Interviewer: A phenylalanine on one of the target's strands lies right under the binder's first helix. The target is a SMODS-associating 2TM beta-strand rich effector domain-containing protein from Spirochaetia, possibly just one domain of it.

Its sequence is: MIRHSTFIKHDGIAYGINHFFHILCALFSLFLIWGLSENLSDGVPLGTMPHIPVLLLLSLAGSVYRDTWYFNTQSNTITSVYGFAWICKRETFSFSDVEQLEITHFVRGSSDKEAKPTRRRLKAMLVFSLKLKDDQIRSIEIMPEKTSGGRTESAMQAIGAVTGLPLYMDRPRDLDLNVSYKDL

The starting minibinder is: SEERERERREKLEILWDLRESNERILEYIERILREAAGEGSIMVDFLVFHFDLPLDIIFHVVARILF

Co-folded model of the target and the binder:
């Protein structure tokens, strides 16, 4: 559902939340405000509809949710900003501290113990990360592989083209995900 | 570094369990709504999407807190 998009800037490239997500959250908030207003004007007590205020709160939070990675090629820095509206955590890295941008896949162990198959069953998670030279890893984006649909790989390639940072993918060949993950 | 790799794997397993729980909740909600409104109703798709949104926000927030 939440998806990041690349945004070309004059001084680099940003990887942040798609504007459609914020617009969608804002529209849901307006719809819920309208519905709540109609119920209150008809005399319906708020206590009989607790799900509306809860969903409204979550939609409003989503409309101001921030999760952005700025890759500035003029200052050679990477800035991560995440949080809600004015309450945000900011972290900055130098390009010189970065070993590589990487995409890896995480697969949980055997699923033979699972008794209830479902159409929505998670097969793998795609993990887009920033690997630092001091062996620290910061996660840029984590999502089900099916949801990515190749867009995350394309975004990393675009970021690499603009920044010149090294890139790594653990499944360019489908040979051995566990071996690649171990080597990390 | 082995400790860091073990911690990373544990965090990814937490996210895996959270995602699986979200999908089970949505599947349950969808089943209930289709029983009430019918298989092809656009209303069912709209309502499921409305519940999917907060669950997806929760997943992304937990992912950023853990990492």
């Amino acid at each position: 559902m939440i998806r990041h998009s690349t945004f070309i800037k004059h001084d680099g490239i940003a990887y942040g939340i798609n504007h459609f997500f914020h617009i969608l959250c804002a529209l849901f908030s307006l719809f819920l405000i309208w519905g709540l207003s109609e119920n209150l004007s008809d005399g319906v007590p708020l206590g009989t509809m607790p799900h509306i205020p809860v969903l409204l709160l979550l939609s409003l939070a989503g409309s101001v949710y921030r999760d952005t990675w700025y890759f500035n090629t003029q200052s050679n820095t990477i800035t991560s900003v995440y949080g809600f509206a004015w309450i945000c955590k900011r972290e900055t890295f130098s390009f010189s501290d970065v070993e590589q941008l990487e995409i890896t896949h995480f697969v949980r162990g055997s699923s033979d113990k699972e008794a209830k198959p479902t159409r929505r069953r998670l097969k793998a998670m795609l993990v887009f990360s920033l690997k630092l030279k001091d062996d620290q890893i910061r996660s840029i984006e984590i999502m089900p592989e099916k949801t990515s649909g190749g867009r995350t790989e394309s975004a990393m390639q675009a970021i690499g083209a603009v920044t010149g940072l090294p890139l790594y993918m653990d499944r360019p060949r489908d040979l051995d995900l566990n071996v690649s993950y171990k080597d990390l | 570094s082995e400790e860091r790799e073990r911690e990373r794997r544990e965090k990814l397993e937490i996210l895996w369990d959270l995602r699986e729980s979200n999908e089970r909740i949505l599947e349950y909600i969808e089943r209930i709504l289709r029983e009430a409104a019918g298989e092809g109703s656009i209303m069912v798709d709209f309502l499921v999407f409305h519940f999917d949104l907060p669950l997806d926000i929760i997943f992304h927030v937990v992912a950023r807190i853990l990492f």

How do the two meet?

Designer: That residue is Phe106. The binder's first helix covers it and the neighboring loops, while the second runs along the target's helices and reaches the strand residue Tyr65. All structures and outcomes here are computed, with nothing measured in a lab.

Interviewer: Take the binder's isoleucine 57 to leucine, in the second helix.

Designer: Ile57 packs against the target's Phe21. With leucine, computed binding goes up, and this variant becomes the incumbent, the design to beat. Leu57 reaches the target's Ile2, Ala61, Gly62 and Tyr65, probably because branching farther from the backbone fits this hydrophobic hollow better.

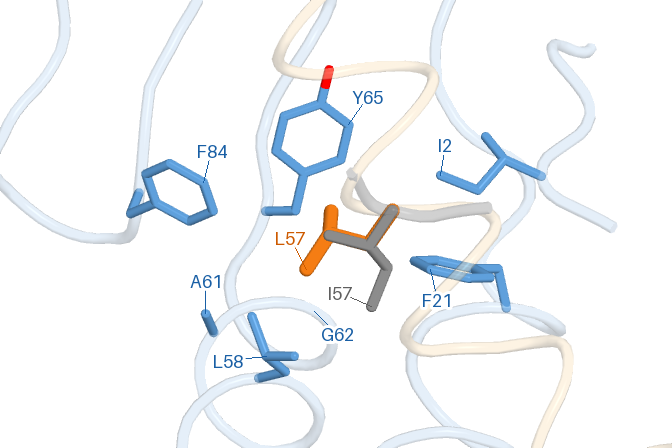
Isoleucine 57 to leucine near Phe21, Gly62 and Tyr65, with the old side chain gray, the new one orange and target residues blue. In every panel, a dashed line is a polar contact in that particular model; a bond that most other predictions lack is treated as absent in the text.

Interviewer: What about histidine 60 to asparagine with alanine 63 to lysine?

Designer: His60 rests on the target's Ile2 and Tyr65, and Ala63 grazes its Ile142. The pair is predicted to be neutral, so the incumbent stays. Asn60 keeps both partners, and Lys63 adds a salt bridge to the target's Asp67 and a hydrogen bond to its Ile140 backbone. Losses along the first helix may offset these.

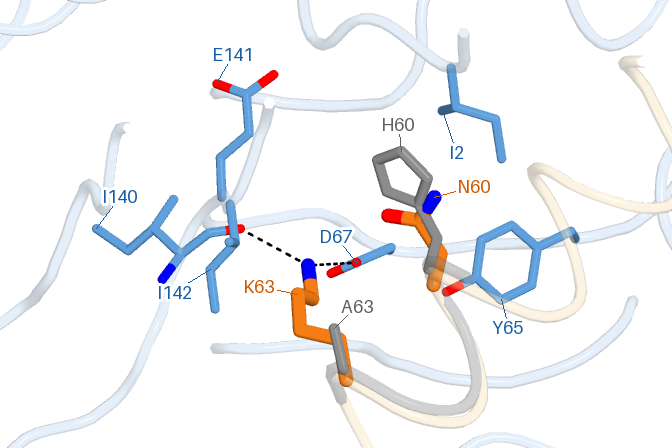
Histidine 60 to asparagine and alanine 63 to lysine, beside target Tyr65, Asp67 and Ile142.

Interviewer: And leucine 53 to asparagine with isoleucine 58 to lysine?

Designer: Leu53 lies against the target's Phe21, Leu24 and Cys25, and Ile58 against its Leu58. This variant is predicted to bind more weakly. Asn53 keeps only Phe21, though it hydrogen-bonds to the target's Met1 backbone, and Lys58 finds no lasting partner. Polar groups presumably suit this oily surface poorly.

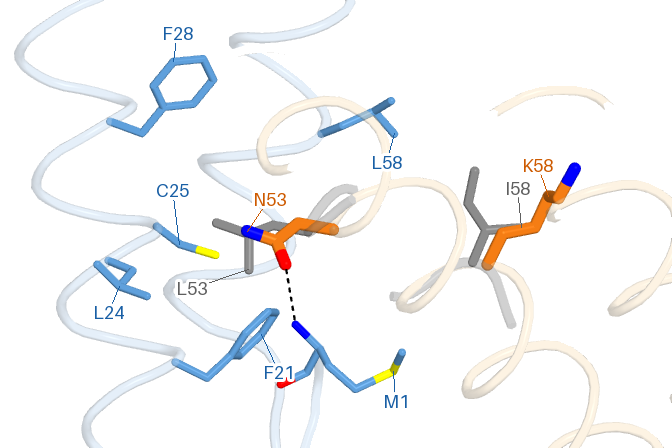
Leucine 53 to asparagine and isoleucine 58 to lysine, with target Phe21, Leu24 and Leu58.

Interviewer: Suppose we combine tryptophan 16 to leucine, glutamate 27 to arginine and phenylalanine 67 to lysine.

Designer: Trp16 spreads across the target's Phe106 to Arg108 and Leu122 to Met125. Glu27 touches target Thr118, and Phe67 meets Ser139 and Ile142. Computed binding goes down. Leu16 covers less of that patch, Arg27 loses contact, and Lys67 sits near the target's like-charged Arg138. Any of these could contribute.

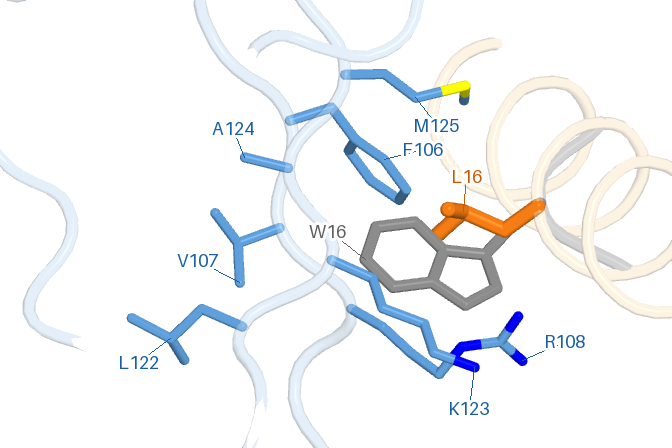
Tryptophan 16 to leucine, among target Phe106, Arg108, Leu122 and Met125.

Interviewer: How about leucine 53 to methionine with phenylalanine 67 to glutamine?

Designer: Again, Leu53 is on the target's Phe21, Leu24 and Cys25, and Phe67 on its Ser139 and Ile142. The pair is predicted to stabilize the complex and is carried forward. Met53 trades Leu24 for the target's Phe28, while Gln67 lies against its Arg138 and hydrogen-bonds to the Ser139 backbone. A flexible hydrophobe and an uncharged polar group both plausibly fit, but their shares can't be separated.

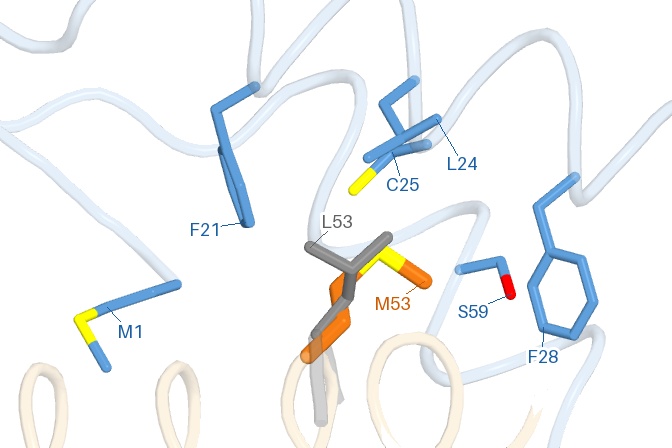
Leucine 53 to methionine, facing target Phe21, Cys25 and Phe28.

Interviewer: What happens with leucine 26 to proline and glutamate 30 to aspartate?

Designer: Both engage the target's Arg120, Leu26 by packing and Glu30 by a salt bridge. The variant comes out far behind in the prediction. Neither replacement holds on to the target. Proline probably disrupts the first helix, and aspartate may be too short to reach.

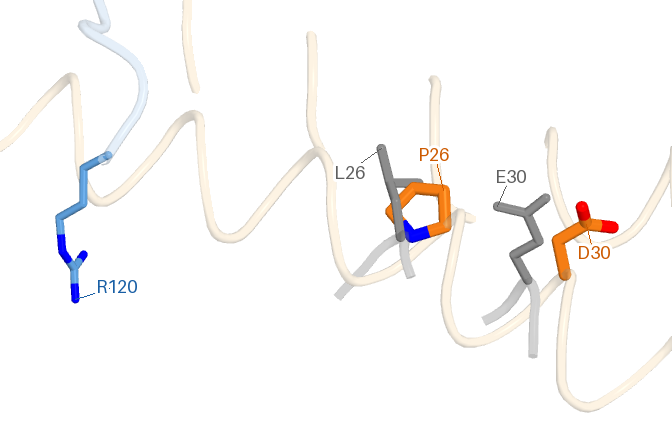
Leucine 26 to proline and glutamate 30 to aspartate, near target Arg120.

Interviewer: Consider arginine 8 to histidine, histidine 60 to asparagine and alanine 63 to lysine.

Designer: Arg8 hydrogen-bonds to the target's Ser129 and Ser139 and leans on its Ile137. His60 touches target Ile2 and Tyr65, while Ala63 has no regular partner. Computed binding holds level, and the incumbent remains. His8 keeps only Ile137 and Asn60 only Tyr65, but Lys63 pairs with the target's Asp67, so gains and losses may cancel.

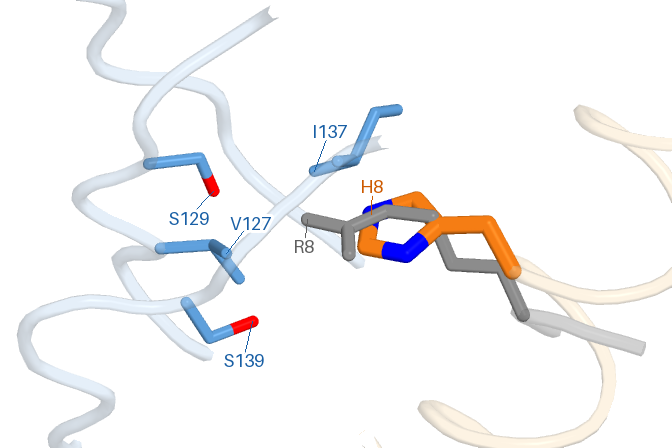
Arginine 8 to histidine, with target Ser129, Ile137 and Ser139.

Interviewer: And valine 61 to isoleucine?

Designer: Val61 contacts the target's Tyr65 and Phe84. The substitution is predicted to be neutral and isn't kept. Ile61 retains only Phe84, so the extra carbon apparently adds no useful packing.

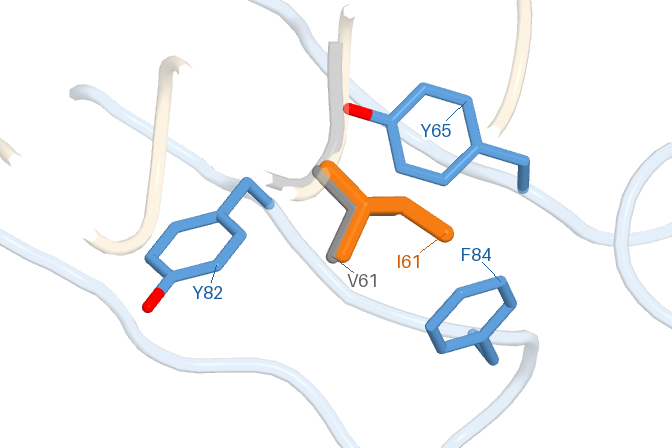
Valine 61 to isoleucine, beside target Tyr65, Tyr82 and Phe84.

Interviewer: What of arginine 4 to alanine, arginine 19 to histidine and phenylalanine 46 to isoleucine?

Designer: Arg4 hydrogen-bonds to the target's Asp134 backbone, Arg19 lies along its Leu122 and Pro144, and Phe46 has no persistent contact. Together the changes are predicted to be deleterious. Ala4 and Ile46 sit free, and His19 keeps only Pro144. Losing the arginines' reach is a plausible cause.

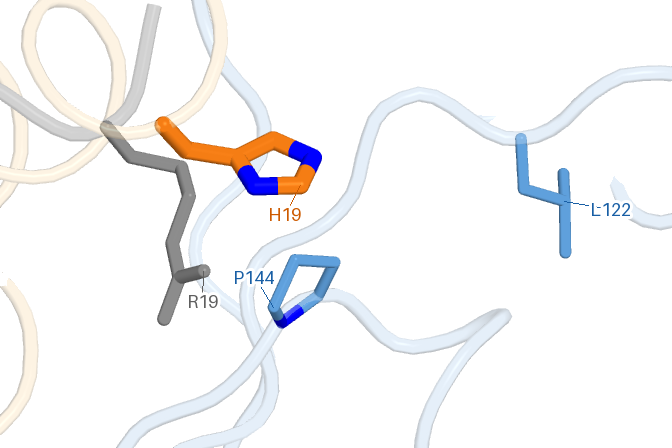
Arginine 19 to histidine, next to target Leu122 and Pro144.

Interviewer: Take phenylalanine 51 to tyrosine with histidine 60 to asparagine.

Designer: Phe51 brushes the target's Leu55, and His60 sits on its Ile2 and Tyr65. The variant ties with the incumbent in the prediction and is set aside. Tyr51 settles against Leu55 and Asn60 keeps both partners, so the interface seems little altered.

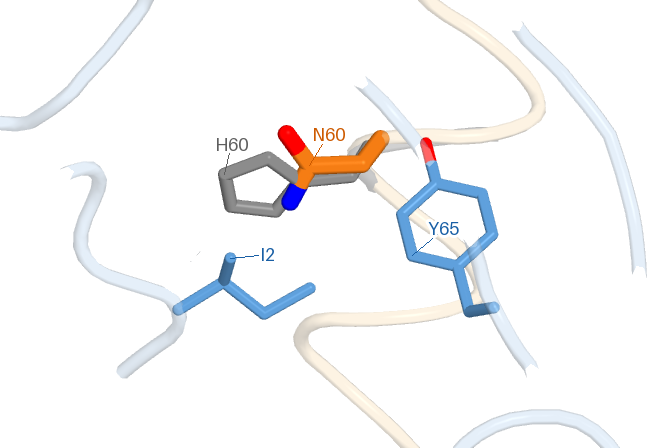
Histidine 60 to asparagine, with target Ile2 and Tyr65.

Interviewer: What about glutamate 27 to glutamine, aspartate 52 to valine and leucine 57 to serine?

Designer: Glu27 skims the target's loop from Thr118 to Arg120, Asp52 skims its Met1, and Leu57 fills the hollow by Gly62 and Tyr65. Computed binding drops sharply. Gln27 loses touch, Val52 packs on Met1, and Ser57 keeps only Tyr65. I suspect the emptied hollow, given leucine's earlier predicted benefit, though serine isn't tried alone.

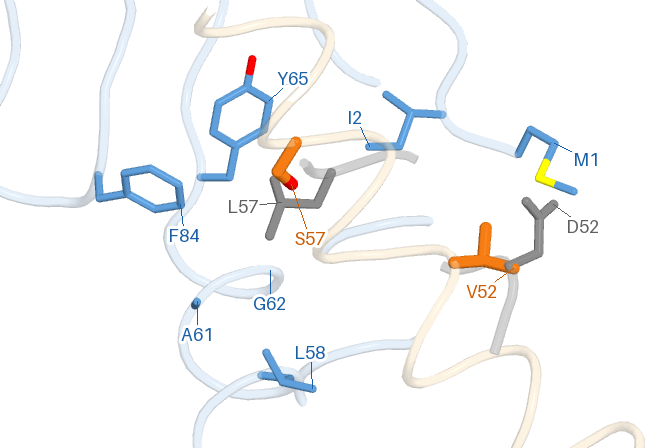
Leucine 57 to serine and aspartate 52 to valine, near target Met1, Gly62 and Tyr65.

Interviewer: And histidine 60 to asparagine by itself?

Designer: His60 starts against the target's Ile2 and Tyr65. Computed binding is essentially unchanged, and histidine stays. Asn60 retains just Tyr65, suggesting that the ring is dispensable.

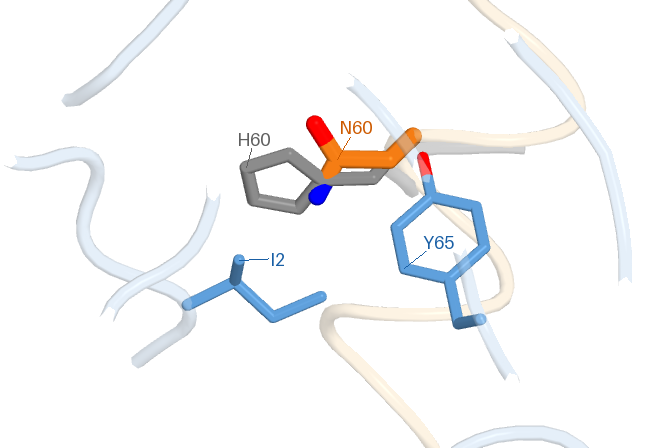
Histidine 60 to asparagine alone, by target Ile2 and Tyr65.

Interviewer: Phenylalanine 51 to tyrosine by itself?

Designer: Phe51 only just reaches the target's Leu55. Tyrosine is predicted to be neutral and isn't adopted. It packs more steadily on Leu55, but that contact seems to count for little.

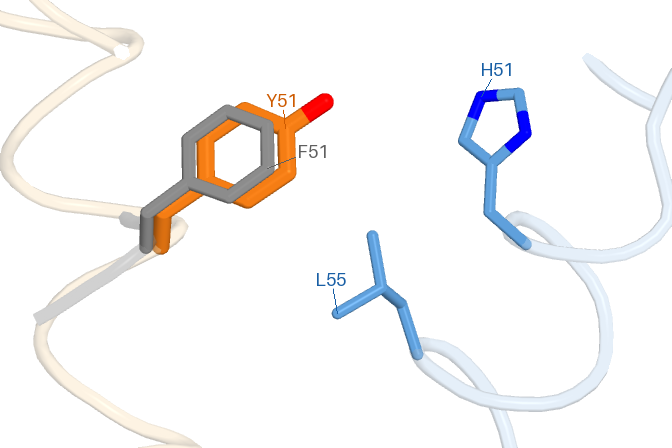
Phenylalanine 51 to tyrosine, near the target's His51 and Leu55.

Interviewer: How does serine 1 to tyrosine fare?

Designer: Ser1, at the binder's tip, lightly touches the target's Asp135. The variant is predicted to bind much more weakly. Tyr1 has no stable partner, and the binder's distant Val61 loses target Phe84, but the contacts don't explain so large a drop.

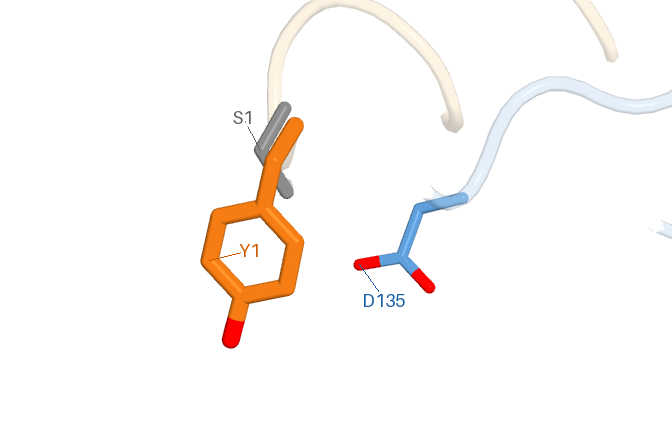
Serine 1 to tyrosine, beside target Asp135.

Interviewer: And phenylalanine 46 to isoleucine alone?

Designer: Phe46 has no consistent target contact in the incumbent. Computed binding stays about the same, so phenylalanine remains. Ile46 has no partner either, which points to the arginine substitutions as the likelier trouble in the earlier trio.

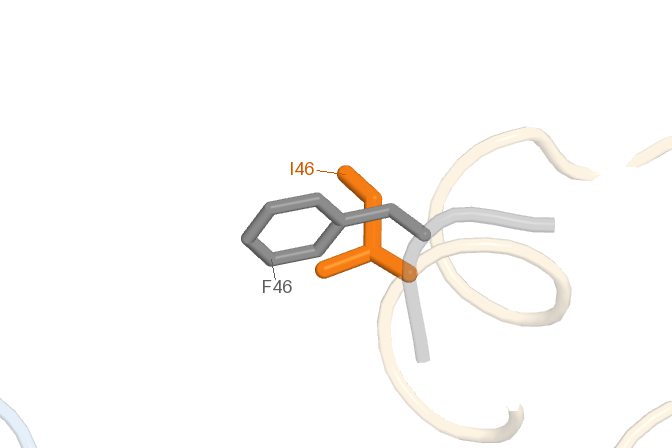
Phenylalanine 46 to isoleucine, with no target residue close enough to draw.

Interviewer: What about arginine 8 to histidine, proline 54 to leucine and alanine 63 to lysine?

Designer: Arg8 engages the target's Ser129, Ile137 and Ser139, Pro54 touches its Leu58, and Ala63 is unengaged. This variant comes out ahead in the prediction and becomes the incumbent. His8 keeps Ile137, Leu54 spans target Phe28, Leu58 and Ser59, and Lys63 meets Asp67, Ile142 and the Ile140 backbone. His8 and Lys63 give no predicted gain alongside Asn60, so Leu54 is the likeliest contributor, perhaps through wider packing and a more regular helix. It is never isolated, though.

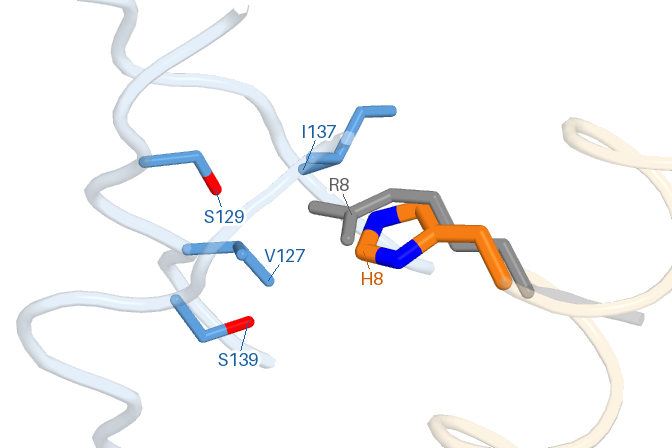
Arginine 8 to histidine, among target Val127, Ser129, Ile137 and Ser139.

Interviewer: Which design is best overall?

Designer: That one, which comes out far ahead of the start in the prediction, with a confidently modelled interface. It carries His8, Met53, Leu54, Leu57, Lys63 and Gln67.

Its sequence is: SEEREREHREKLEILWDLRESNERILEYIERILREAAGEGSIMVDFLVFHFDMLLDLIFHVVKRILQ

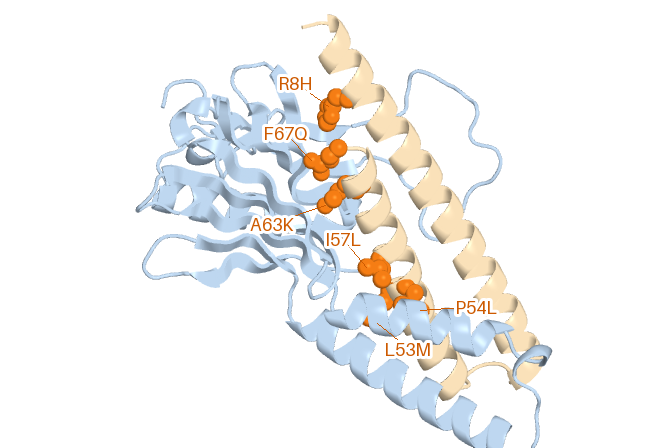
The final complex, with the target pale blue, the binder pale orange and side chains that differ from the start as orange spheres.

Interviewer: So what does this target want from a binder?

Designer: The predictions favor hydrophobic side chains on the second helix. Leucine at 57, by the target's Gly62 and Tyr65, has the clearest support, with methionine at 53 on target Phe21 and leucine at 54 on Phe28 and Leu58. Beyond these, the best model places the binder's Lys63 and Arg64 against target Asp67, and an uncharged Gln67 beside target Arg138.

On the first helix, they favor keeping a broad aromatic at 16 over the target's Phe106, long arginines at 4 and 19, and acidic residues facing the target's Arg108 and Arg119, though that evidence comes from combined substitutions or contacts alone. Binder positions 46, 51, 60 and 61 tolerate the swaps tried.

They disfavor tyrosine at position 1 and, less certainly, proline within the first helix and polar side chains at 53, 57 or 58.